The target is dienelactone hydrolase from Sulfolobus islandicus, possibly just one domain of it.

Target sequence: MKVNLMHIADEINVPILIAHSKGDEVLDFRFSMEFYNQIKFTDKQILLFDKGGHIFYDYEVRQRLYKEVTEWLIKRLK

Starting minibinder: EIKLSKEDVEKIIKLIIDVMIEGDYLPFPEEDEEGSGPLFFSLKDNNLHVVRISKNKVRILEISPEEMEEYPEIEDEEEIKEAIRKEILKN

The two are predicted to dock like this:
């Protein structure tokens, strides 16, 4: 992605979770890795799935995504 | 002052994720390459922001704990999808 999106990473000051499939043929998952690495805020997490390709279609990937996001959110809600 | 259980939160998260993904899948499954892309979840003051970046568009949804409470009474998946789409279009 373009330079403007990388500048957004520098401005992030809230907890963030990023999920991306390594099989994504439209937007390379390395964009998400680069964006994640540029975030200076310490509460950052990235989930990269080896399966699922488009739209996180794999059943096991979807179930893990639901679980991880739910746990991530619950830990941070009051 | 209603609190959501872990199971309630999981059901809401599942619906949100499915809606954010399904929009690219339902119309044209074989053309879902435009629907590929990362999901971003961020949390500010108990307001959950869900962002999906795809080839041609960015979809944004904001959810608060109070709206999660209002949505659990809606069991019709199509009504939930329509409500979520309405919020995205206002953004």

Every structure here, and every gain, loss or tie in binding, is a computed estimate rather than a measurement.

Q: I13, in the binder's first helix, rests against target V69 and L73. What does I13V do?

A: Predicted binding is about the same, so the starting design remains the running best. Valine touches target Y66, V69 and T70, while binder V9 picks up L73, perhaps making up for the shorter side chain.

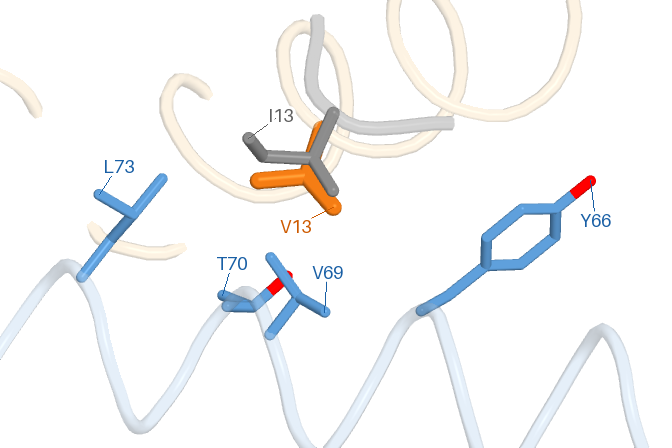
I13V beside target Y66, V69, T70 and L73, with the old side chain gray, the new one orange and target residues blue. Here and below, any dashes link polar atoms that lie close in one sampled model; only those that persist from model to model count as bonds in the text.

Q: In the binder's first strand, L39 pairs backbones with target A19 and touches F56, while L43 pairs with P15 and contacts W72, L73, R76 and L77. What about L39H with L43P?

A: This variant is expected to be a much weaker binder and has no reliable modelled placement. Proline lacks the backbone NH used in strand pairing, and histidine is more polar than leucine, so either could be responsible.

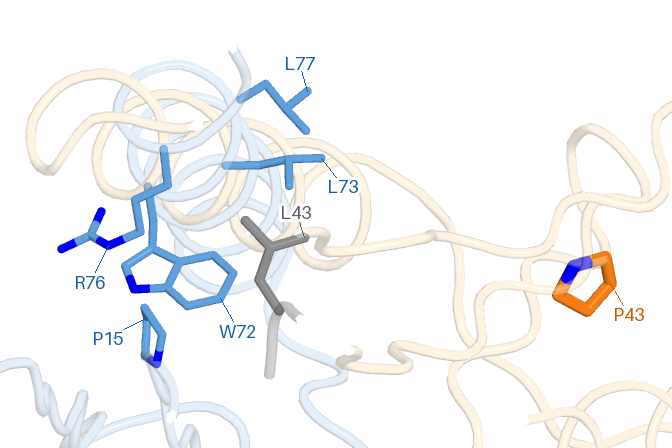
L43P, overlaid on the earlier pose, near target P15, W72, L73, R76 and L77.

Q: I21, in the first helix, meets target I55, F56 and R62. How does I21F fare?

A: It is predicted to bind more weakly. The ring keeps F56 and R62 but loses I55, and binder I17 loses target V69. The extra bulk may disturb how the helix sits.

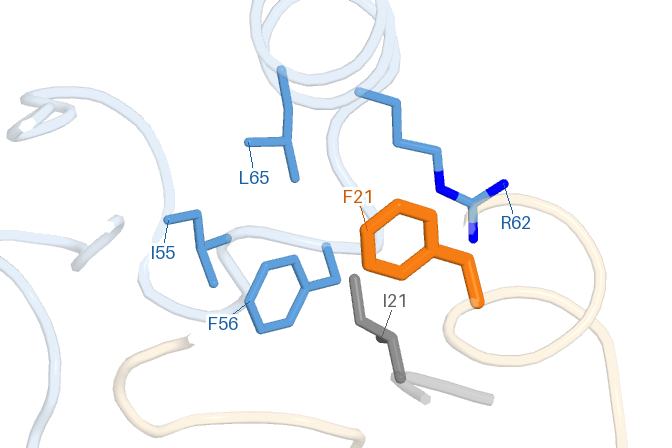
I21F with target I55, F56, R62 and L65.

Q: On the same helix, D18 forms a salt bridge with target R62 and a hydrogen bond with Y66. What happens with D18Y?

A: The model has it binding far more weakly. Tyrosine finds no lasting partner on the target, suggesting that the small, negatively charged aspartate is an anchor an uncharged ring cannot replace.

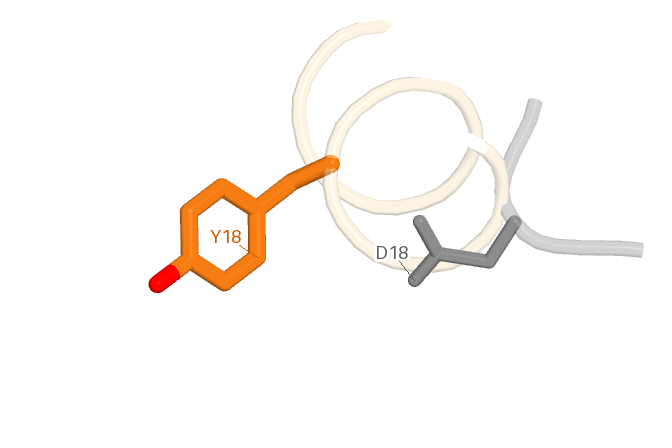
D18Y, with the old binder overlaid on the new pose and no target residue close enough to draw.

Q: In the binder loop before the first strand, G37 makes a backbone hydrogen bond to target D24, and P38 touches H20 and L27. What do G37D and P38E bring?

A: Predicted binding hardly moves. D37 hydrogen-bonds with target S21, H54 and I55, and E38 forms a salt bridge with target K2 and a hydrogen bond with S32. These gains may be offset by the loss of the old contacts and of packing against target V26 and F35.

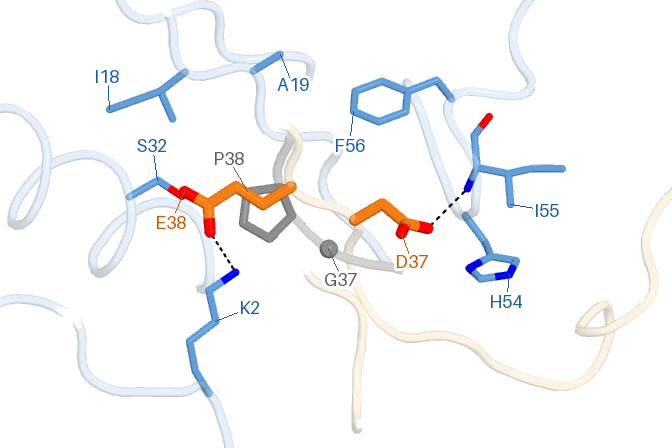
P38E and G37D among target K2, I18, A19, S32, H54, I55 and F56.

Q: Binder P38 lies against target H20 and L27, and L43 against W72, L73, R76 and L77. What comes of P38V with L43Y?

A: The pair is predicted to bind more tightly and becomes the running best. V38 touches H20, and Y43 keeps all of leucine's partners, including the backbone bond to target P15. Tyrosine may cover that patch more fully, or valine may relax the loop, but their effects cannot be separated.

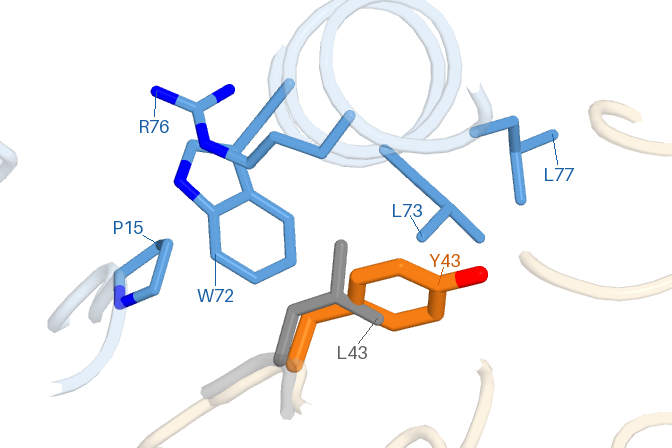
L43Y against target P15, W72, L73, R76 and L77.

Q: F40, in the first strand, contacts target I18 and F35. What is the effect of F40V?

A: A weaker binder is expected. Valine touches target I16 and I18 but no longer reaches F35, so the lost ring-to-ring contact is a likely cost.

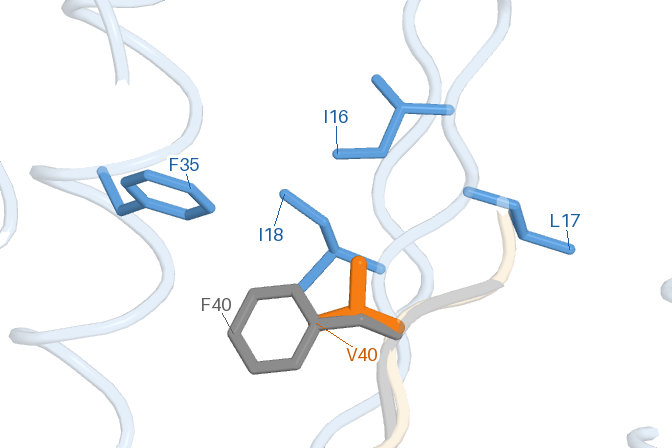
F40V near target I16, L17, I18 and F35.

Q: K14, in the first helix, leans on target Y66, while the binder's loop residue G35 only grazes S21 and G53. What about K14L with G35K?

A: Together they are predicted to bind much more weakly. L14 keeps Y66, K35 just brushes target H54, and binder I17 loses target V69. The loop may need glycine's flexibility, though neither replacement is tested alone.

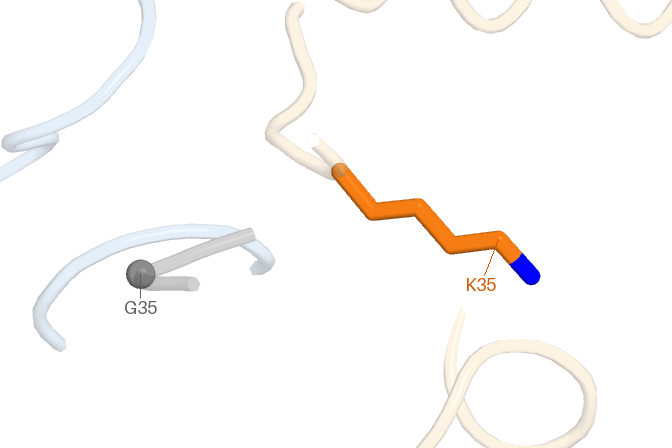
G35K, with the old binder overlaid on the new pose and no target residue near enough to show.

Q: Binder K14 touches target Y66, and binder K55, in a loop, touches V26. How do K14I and K55F fare?

A: Expected binding is essentially unchanged, and the running best stays. Both new side chains keep the old partners, suggesting that these contacts rely on hydrocarbon surface more than on lysine's charge.

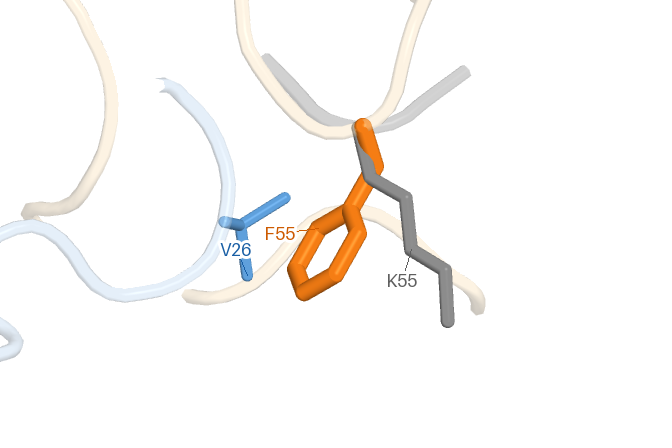
K55F beside target V26.

Q: Binder F40 sits against target I18 and F35, and L48, in the second strand, against L73. What follows from F40Y with L48R?

A: The variant is expected to be a far weaker binder, and the model cannot place it with confidence. Both replacements bring polar groups to oily surfaces. Burying arginine's charge seems the harsher change, but the hydroxyl could also contribute.

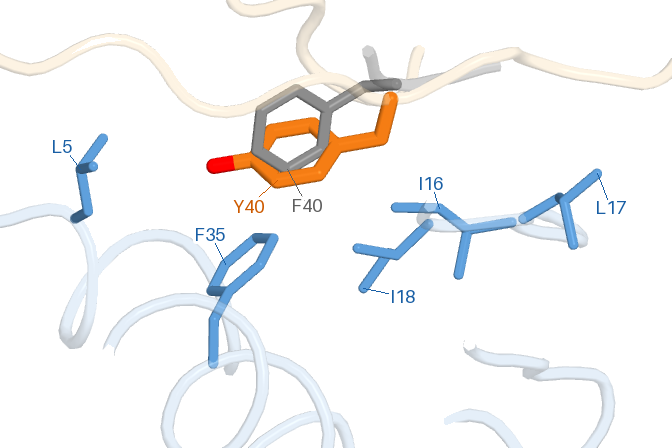
F40Y with target L5, I16, L17, I18 and F35.

Q: The binder's loop residue E22 skims target Y57, while Y43 covers W72, L73, R76 and L77. What do E22D and Y43F do?

A: They are predicted to bind far more weakly. Yet F43 keeps the same partners, and D22 gains a salt bridge with target R62. Binder V9 loses target L73, but the contacts do not explain so large a drop.

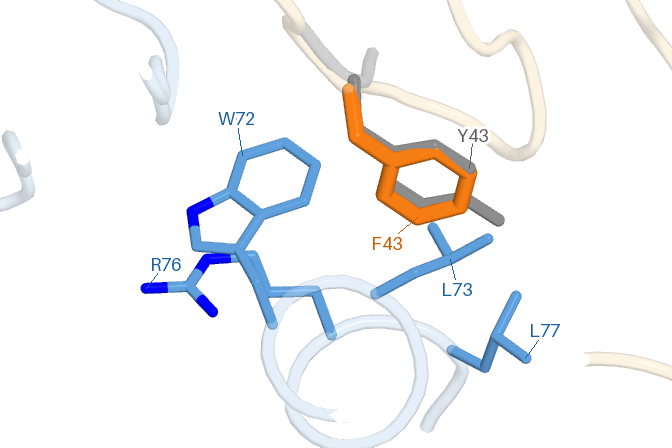
Y43F against target W72, L73, R76 and L77.

Q: Besides covering that patch, binder Y43 pairs backbones with target P15. What does Y43I do?

A: It is expected to be a stronger binder and becomes the running best, joining V38. Isoleucine keeps every partner and adds packing against P15. Binder I2 also gains target L77 and a backbone hydrogen bond with K78. Branching near the backbone suits strands, and the compact shape may let the two chains settle closer.

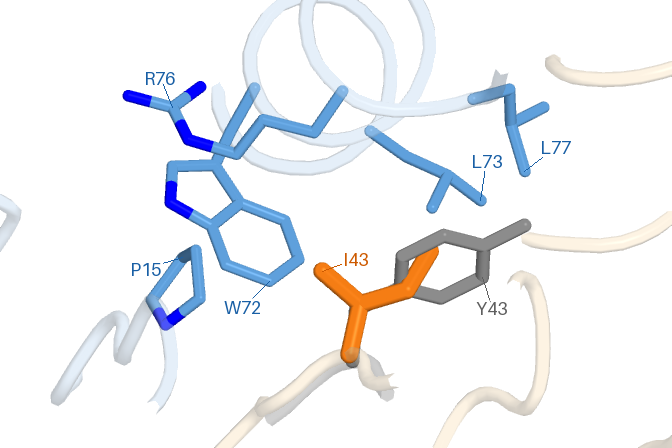
Y43I among target P15, W72, L73, R76 and L77.

Q: The binder's loop residue E34 lies against target Y57 and hydrogen-bonds to it. What happens with E34Q?

A: Predicted binding stays level, and the replacement is not kept. Glutamine holds on to Y57 without the hydrogen bond, so that bond and the charge appear dispensable.

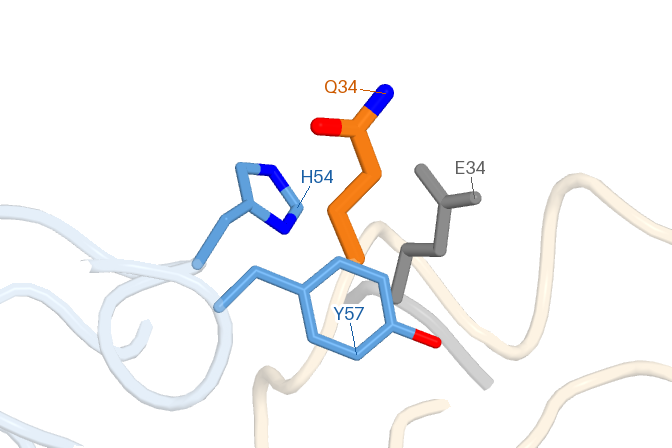
E34Q near target H54 and Y57, with the old binder overlaid on the new pose.

Q: In the running best, V38 touches target H20 and L27, while the binder's loop residue N46 touches L77 and hydrogen-bonds to the K78 backbone. What about V38I with N46Y?

A: A much weaker binder is expected, with no trustworthy pose. Tyrosine could disrupt asparagine's hydrogen bond, or isoleucine could crowd its site, but there are no dependable contacts to check.

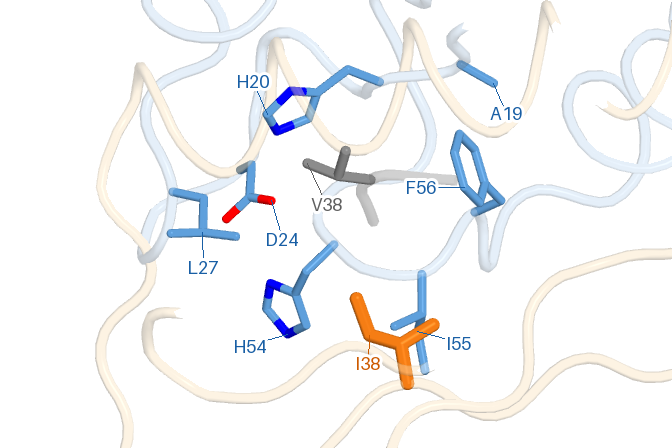
V38I, overlaid on the earlier pose, near target A19, H20, D24, L27, H54, I55 and F56.

Q: Binder L39 pairs with target A19 and touches F56, and binder K55 meets V26. How do L39I and K55V fare?

A: The variant is predicted to bind much more weakly, although both positions keep their partners. Binder I2 loses target L77 and K78, and binder S42 loses I16. The altered shapes may shift the binder, but which replacement matters is unclear.

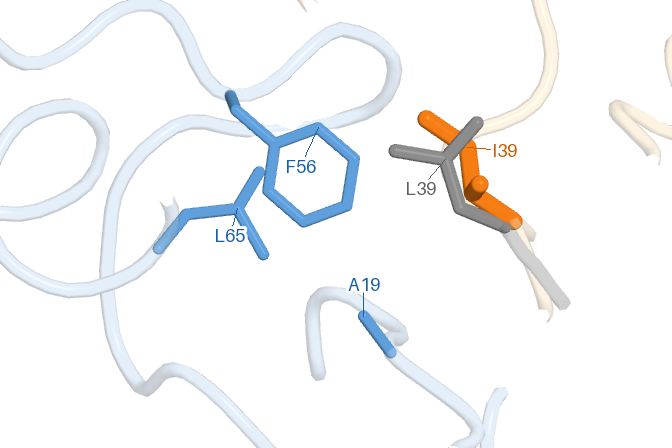
L39I with target A19, F56 and L65.

Q: V9, in the first helix, contacts target T70, L73 and I74, and binder E34 holds Y57. What comes of V9I with E34I?

A: Expected binding is far weaker. I9 retains only I74, I34 has no stable contact, and binder I2 again loses its grip. Crowding at position 9 and the loss of Y57 are both plausible causes.

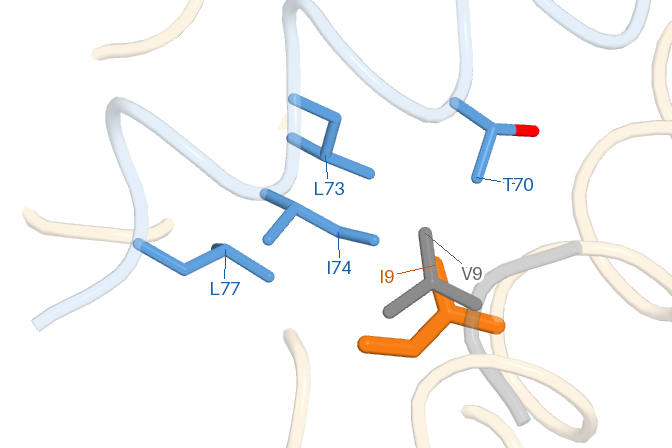
V9I near target T70, L73, I74 and L77.

Q: Binder V38 rests on target H20 and L27, and L48 on L73. What do V38I and L48M do?

A: This pair is predicted to bind far more weakly. I38 adds target F31 and M48 keeps L73, but binder V9 loses L73 and binder I2 loses L77 and K78. Both variants containing I38 fare poorly, which casts suspicion on it without isolating it.

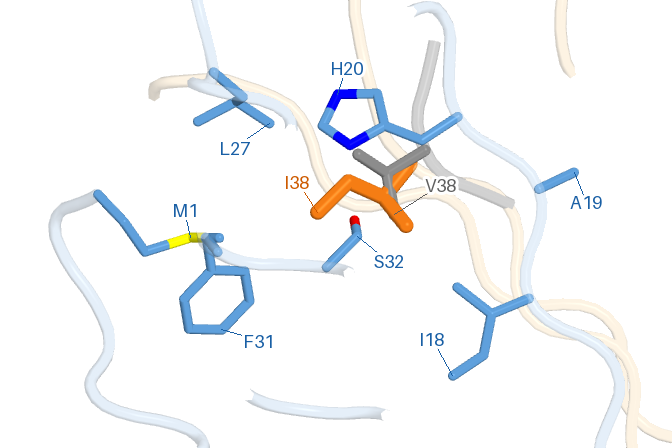
V38I among target M1, I18, A19, H20, L27, F31 and S32.

The best design overall carries P38V and L43I, and is predicted to bind much more tightly than the starting design.

Final sequence: EIKLSKEDVEKIIKLIIDVMIEGDYLPFPEEDEEGSGVLFFSIKDNNLHVVRISKNKVRILEISPEEMEEYPEIEDEEEIKEAIRKEILKN

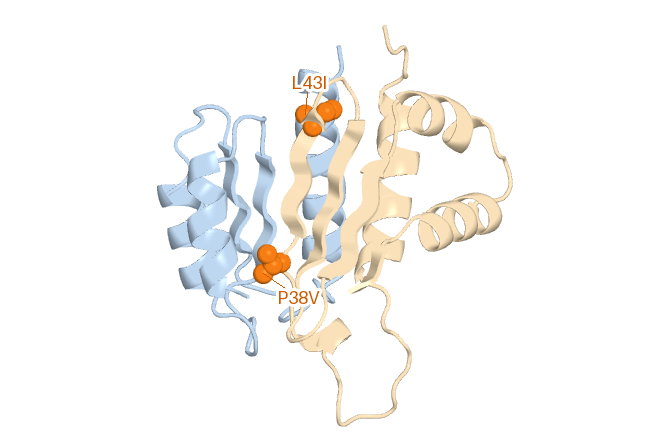
The final complex, with the target pale blue, the binder pale orange and the changed side chains as orange spheres.

The predictions favor a binder whose strand pairs with target P15, L17 and A19 through positions 43, 41 and 39. Along it they prefer hydrophobic side chains: leucine at 39, phenylalanine at 40 to reach target F35, and isoleucine at 43 against W72, L73, R76 and L77. Binder F41, never varied, contacts target L17, V69 and W72. Valine serves at 38, though its benefit is not isolated.

The binder's first helix lays V9, I13, I17 and I21 along the target helix running from R62 to I74, with D18 supplying a negative charge for R62. Binder L48 adds packing on target L73, and binder I2 and N46 hold the target's C-terminal end. Positions 13, 14, 34, 37 and 55 tolerate some replacements.

The predictions argue against a ring at 18 or 21 and against shrinking F40. Less certainly, because they come in pairs, they also disfavor proline in the pairing strand, polar groups at 39, 40 or 48, bulkier residues at 9, 35 or 46, and isoleucine at 38. Even conservative replacements deserve care, since several variants keep their local contacts yet are expected to be much weaker binders.